A lysine on a helix of the RNA-binding protein KhpA offers a positive charge beside a largely hydrophobic patch, where the starting nanobody sits. All structures and binding changes here are computed, and none is confirmed by measurement.

Target sequence: MNLIQRDLSTVGFVEGSGMKDLIEIIAKALVDHPEEVNIREVEGEKTTVLELRVAKDDLGKVIGKQGKTARAMRTILNANATKLKKRAVLEIIE

Starting nanobody: EVQLVESGGGVVQPGGSLRLSCVASRIDFSLSFMAWYRQTPGNQRDWLATIINKNLSLYADSVKGRFTVSRDNAKNTVYLQMNSLRPEDTALYYCRDLVDDYWGQGTLVTVSS

Numbering runs sequentially along each chain, not by an antibody scheme. The lysine, target K68, forms a salt bridge with binder D100, while binder F33 lies among target L30, T69, A72, M73 and I76. Each round mutates the parent sequence, the best binder so far, and is compared with it.

Round 1 combines S57F in CDR2 with R96N in CDR3. S57 grazes target V11 and G12, and R96 grazes target T75. When introduced into this binder, the pair is predicted to impair binding greatly. The nanobody moves, F57 only brushes target S9, N96 finds no stable partner, and F33 loses target M73. Neither mutation can be blamed individually.

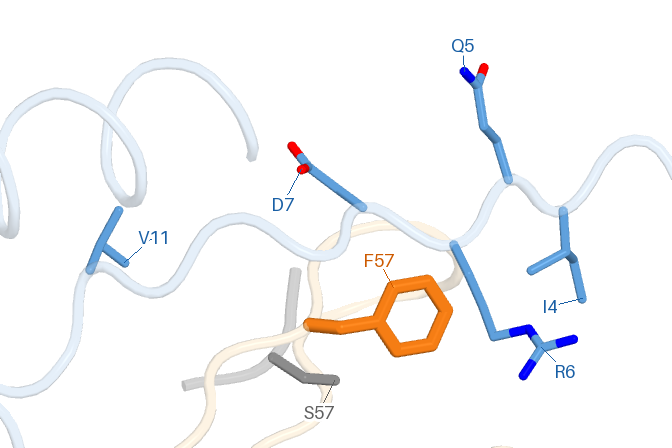
S57F is shown near target I4, R6 and V11, with the old side chain gray, the new one orange and target residues blue. Here and below, any dashes link polar atoms that lie close in one sampled model; a bond that most other predictions lack is treated as absent in the text.

Round 2 tries L56I in CDR2, where leucine rests against target I25, I26 and A29. If this mutation is made, binding is likely to be much poorer. Isoleucine keeps only I25. Binder T50 gains target I76, but F33 loses target T69 and N53 loses its hydrogen bond to the target A29 backbone. The reshaped side chain may unsettle its neighbours.

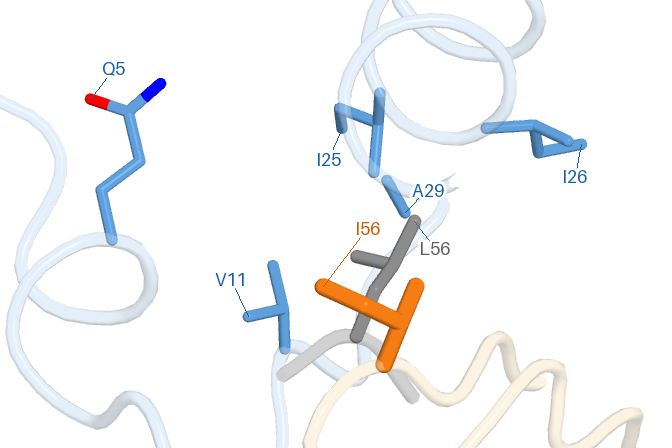
L56I is shown with target I25, I26 and A29.

Round 3 pairs Y59W in CDR2 with V99Y in CDR3. Y59 leans on target V11; V99 lies against target K68 and makes a backbone hydrogen bond to target R71. Together they give a predicted affinity that is roughly conserved. W59 meets target T10 instead, while Y99 retains valine's contacts and adds target T69 and A72, hydrogen-bonding to T69. Both sites seem to have room for a large ring.

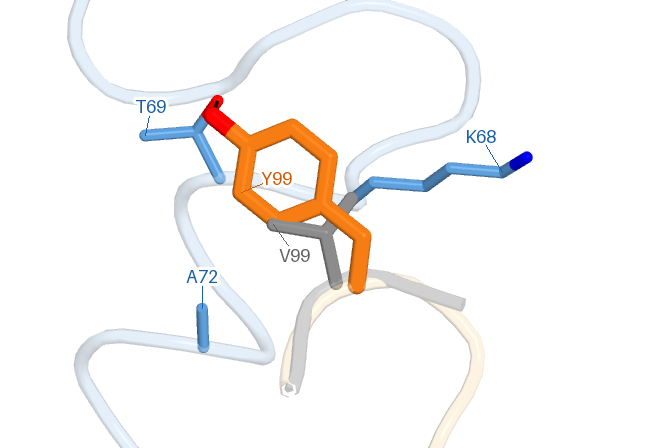
V99Y is shown with target K68, T69 and A72.

Round 4 takes V99Y alone, again replacing the valine that meets target K68 and R71. The mutation has little predicted effect on binding. Tyrosine makes the same added contacts, and in a shifted pose L98 gains target A72 while F33 loses target T69 and M73. Gains and losses may cancel.

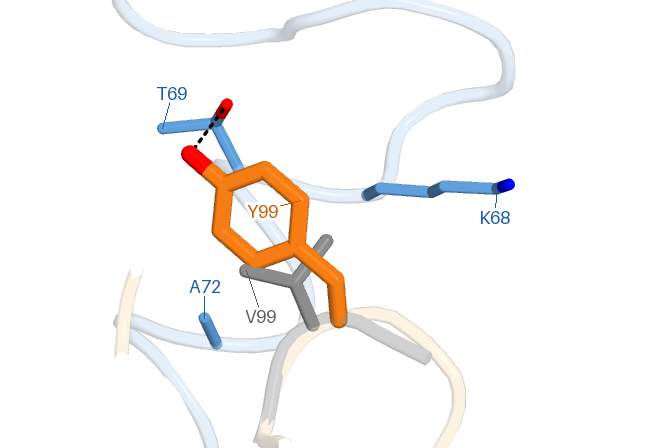
V99Y is shown on its own beside target K68, T69 and A72.

Round 5 tests R96S, removing the arginine that skims target T75. With this change, binding is likely to be poorer. Serine has no lasting target contact, and the binder resettles with L98 against target A72. So light an original contact hardly explains the loss; arginine may help support CDR3.

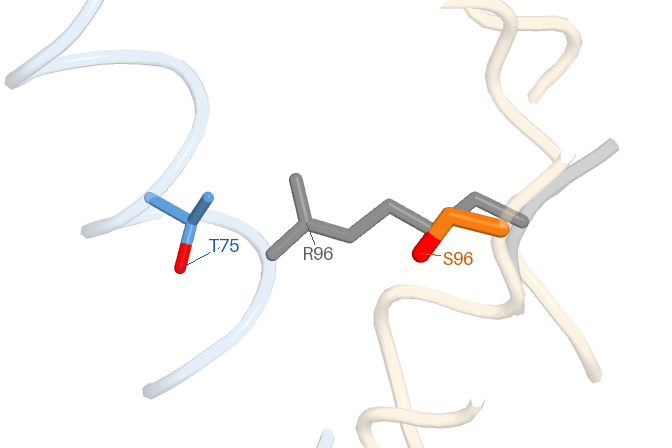
R96S is shown with target T75.

Round 6 makes L56V, shortening the leucine that covers target I25, I26 and A29. The computed affinity is about conserved. Valine holds only A29, so full coverage appears dispensable. Since valine and isoleucine both branch near the backbone, branching alone cannot explain round 2.

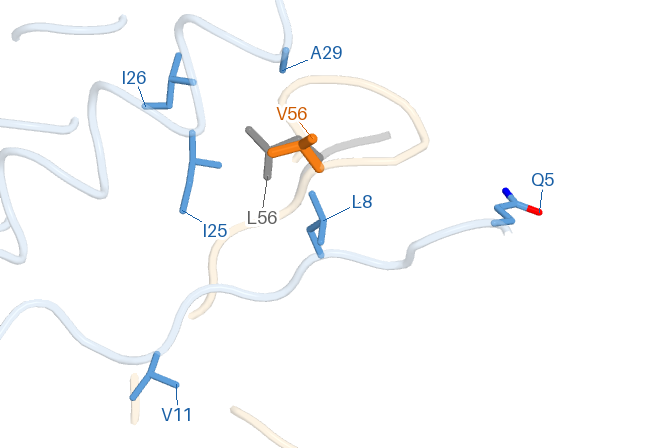
L56V is shown with target I25, I26 and A29.

Round 7 introduces N53P in CDR2, at the asparagine hydrogen-bonded to the target A29 backbone. The mutation is predicted to improve binding. Proline sits against target L30, and the binder repositions: framework W47 reaches target A79, T50 reaches target I76, and K54 replaces L56 on target A29. The broader packing plausibly outweighs the lost bond. N53P enters the parent sequence.

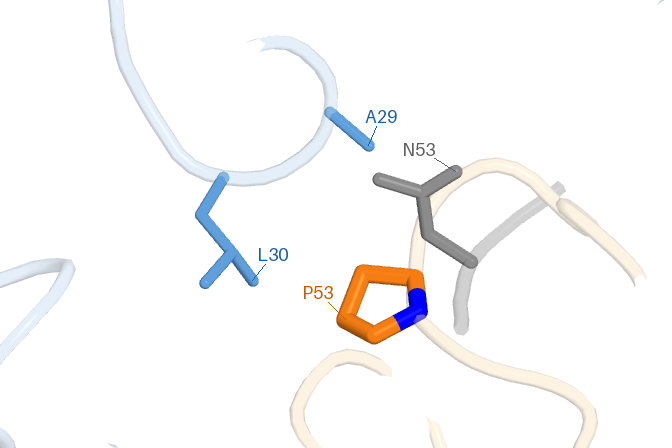
N53P is shown with target A29 and L30.

Round 8 combines F29S in CDR1 with the reversion P53N. Binder F29 has no persistent target contact, and P53 touches target L30. If both are made, binding is likely to be better. S29 also stays off the target, N53 recovers its hydrogen bond, and L56 takes target A29 back from K54. Both mutations carry forward. The parent sequence now differs from the start only by F29S, which suggests an indirect benefit from serine, perhaps through the shape of CDR1.

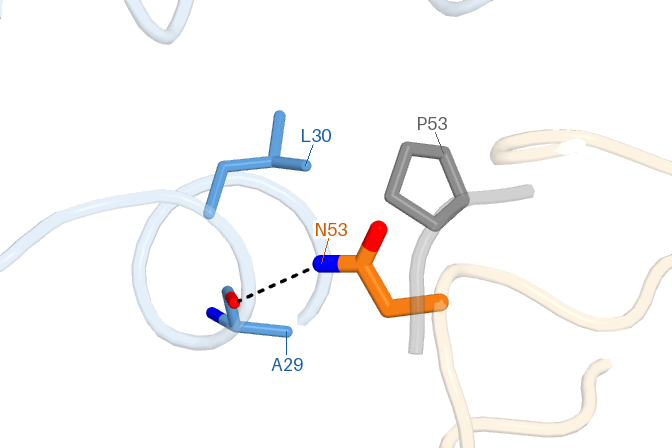
P53N is shown with target A29 and L30.

Round 9 joins Y59F with L98F in CDR3. Y59 now skims target G12 and F13, while L98 nestles against target A72 and I76. The pair gives a severely compromised predicted affinity. F59 brushes target R6, and F98 trades I76 for target T75. The displaced binder gains an N55 contact with target A29, but W47, T50 and L58 lose target A79, I76 and L22 respectively, which probably costs more.

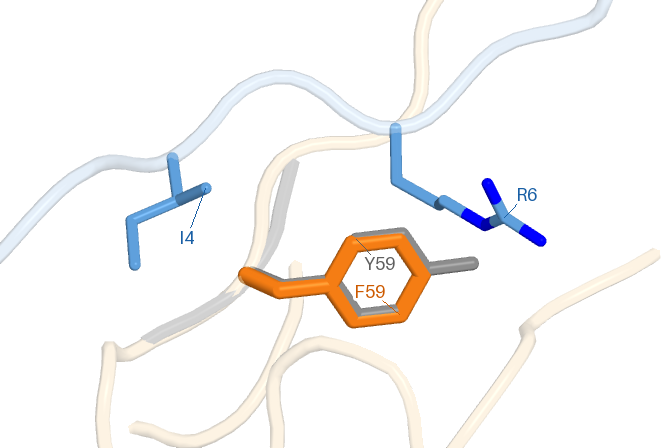
Y59F is shown near target I4 and R6, with the old binder laid onto the new pose.

Round 10 isolates L98F, replacing the same leucine on target A72 and I76. Alone, it is predicted to impair binding greatly. Phenylalanine keeps only A72. As the binder shifts, I52 gains target L30, but V99 loses both target K68 and its backbone bond to target R71. The rigid ring seems too bulky for this spot on the helix.

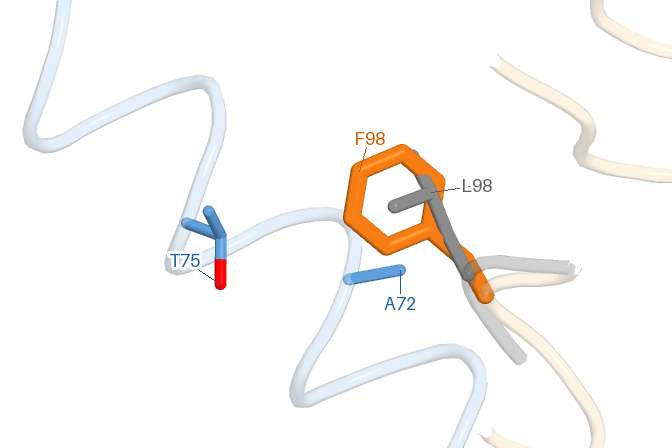
L98F is shown with target A72 and T75, with the old binder laid onto the new pose.

Round 11 tries V99L, lengthening the side chain that meets target K68 and whose backbone bonds to target R71. With leucine here, binding is likely to be better. The partners are unchanged, so they do not explain the gain, though leucine may fit the lysine's hydrocarbon stretch more snugly. V99L joins the parent sequence.

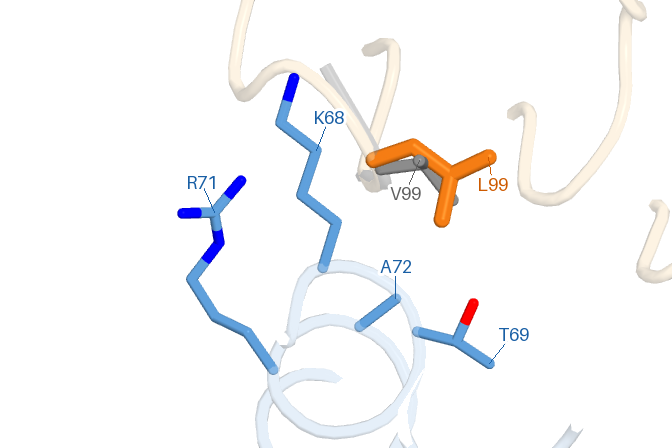
V99L is shown with target K68, T69, R71 and A72.

Round 12 makes S57T, at the serine lightly touching target V11. The predicted affinity is heavily compromised. Threonine keeps that light touch, yet F33 loses target I26, T69 and M73. The extra methyl may disturb how CDR2 sits and so loosen the central phenylalanine.

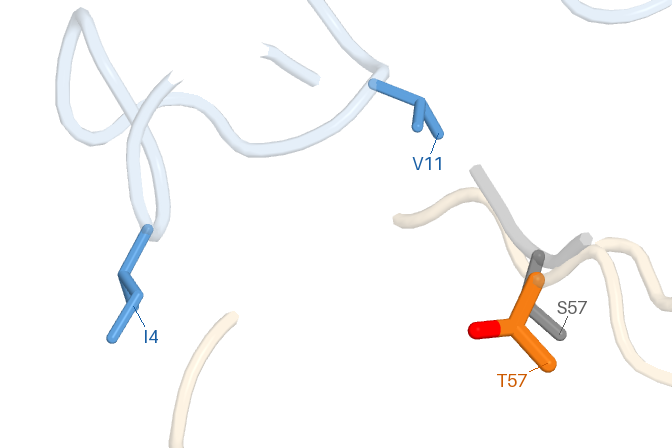
S57T is shown with target I4 and V11.

Round 13 tests L99I, where leucine engages target K68 and R71. The mutation has essentially no predicted effect on binding. Isoleucine preserves both interactions and adds target T69, while W47 picks up target F13. Either isomer apparently suits the site, and the parent sequence keeps leucine.

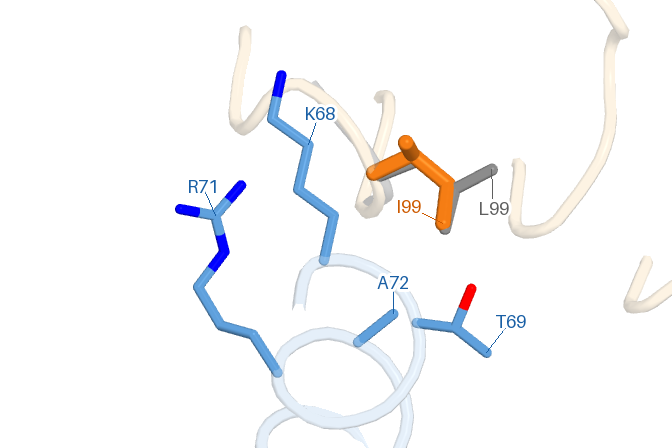
L99I is shown with target K68, T69, R71 and A72.

Round 14 introduces Y59T, removing a ring that just reaches target V11 and G12. If it is made, binding is likely to be comparable. Threonine grazes these two plus target L8 and T10. Binder D46 gains a salt bridge to target K83, while L58 loses target I76. The ring appears to contribute little along this target loop.

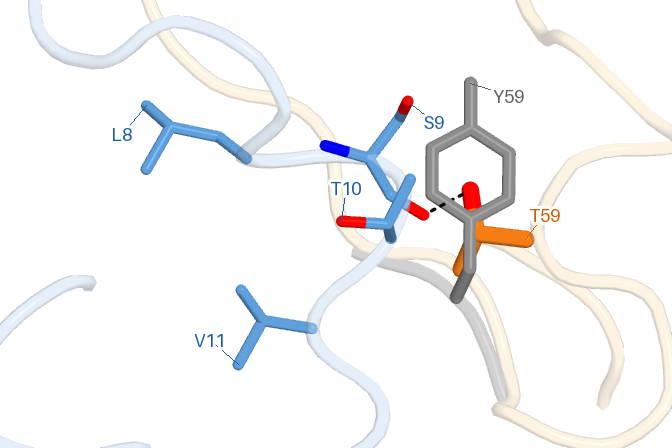
Y59T is shown with target L8, S9, T10 and V11.

Round 15 combines S29F with L99D. Binder S29 has no regular target partner, and L99 meets target K68 and R71. Together they give a sharply compromised computed affinity. F29 stays off the target, and D99 keeps leucine's contacts without forming a salt bridge. The binder moves, pressing D100 against K68 but taking W47 off target A79 and T50 off target I76. Restoring phenylalanine, placing a second acid beside D100, or both could be responsible.

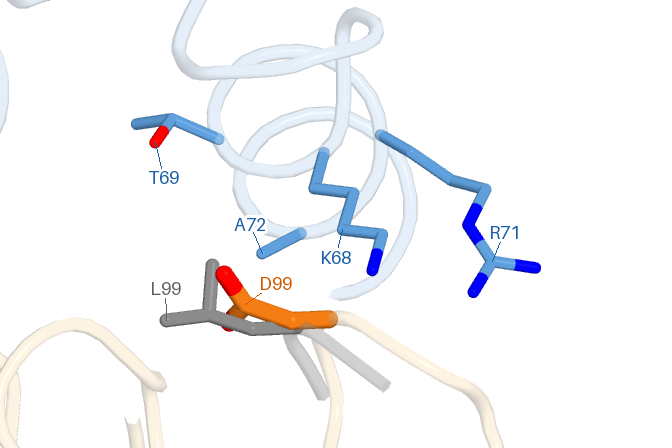
L99D is shown with target K68, T69, R71 and A72.

Round 16 tries L58M in CDR2, where leucine sits among target L22, I26 and I76. The mutation is predicted to impair binding severely. Methionine reaches the same residues, but F33 loses target I26, and both N53 and L56 lose target A29. The longer, more flexible chain may seat CDR2 less well.

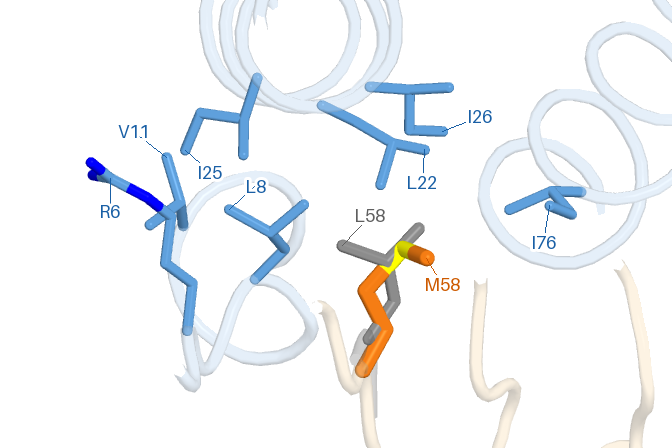
L58M is shown with target L22, I25, I26 and I76.

Round 17 pairs S57R with D100E in CDR3. S57 brushes target V11, and D100 makes the salt bridge to target K68. If both are made, binding is likely to be much poorer. R57 skims target L8 and V11, and E100 keeps the bridge while resting against the lysine. F33 loses target I26 and M73, and L58 loses target I76. The resemblance to round 12 points toward position 57, though neither mutation is isolated.

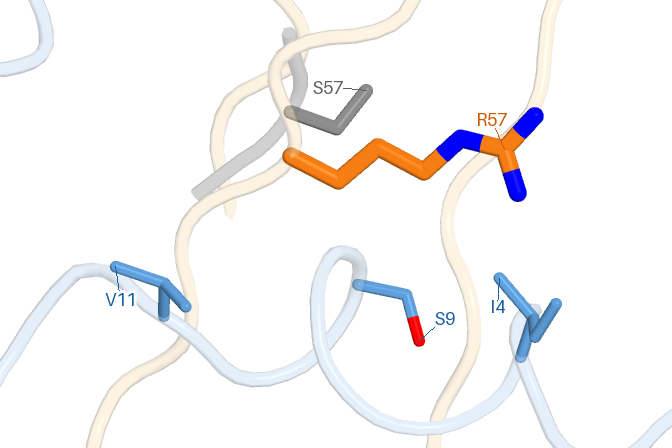
S57R is shown with target I4, S9 and V11.

The best design overall comes from round 11 and carries F29S and V99L. It has a confidently modelled interface and is predicted to bind far better than the start.

Final nanobody: EVQLVESGGGVVQPGGSLRLSCVASRIDSSLSFMAWYRQTPGNQRDWLATIINKNLSLYADSVKGRFTVSRDNAKNTVYLQMNSLRPEDTALYYCRDLLDDYWGQGTLVTVSS

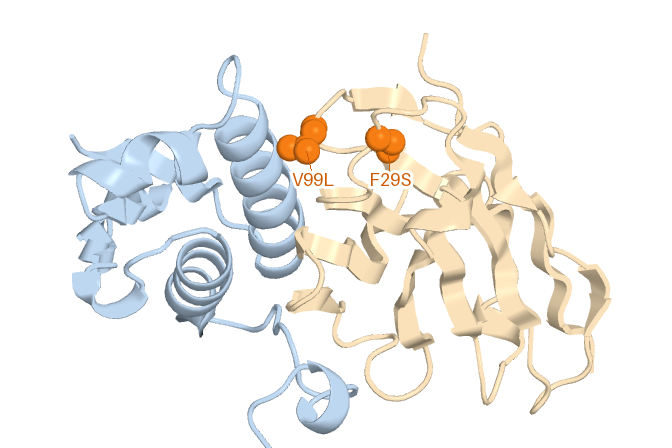
The final complex is shown with the target pale blue, the binder pale orange and side chains that differ from the start as orange spheres.

Against KhpA, the predictions favor a hydrophobic centre: binder F33 across target I26, L30, T69, A72, M73 and I76, with leucines at binder 58 and 98, flanked by W47 on target A79 and T50 on target I76. Near target K68, they favor leucine or isoleucine at binder 99, its backbone bonded to target R71, alongside the D100 salt bridge. Near target A29, they favor retaining binder N53 and leucine or valine at 56. Serines at binder 29 and 57 and arginine at 96 are preferred despite little direct contact, while 59 tolerates varied sizes. They argue against a ring at 98, methionine at 58, isoleucine at 56 and enlarging S57, all changes that cost neighbouring binder residues their contacts in the models.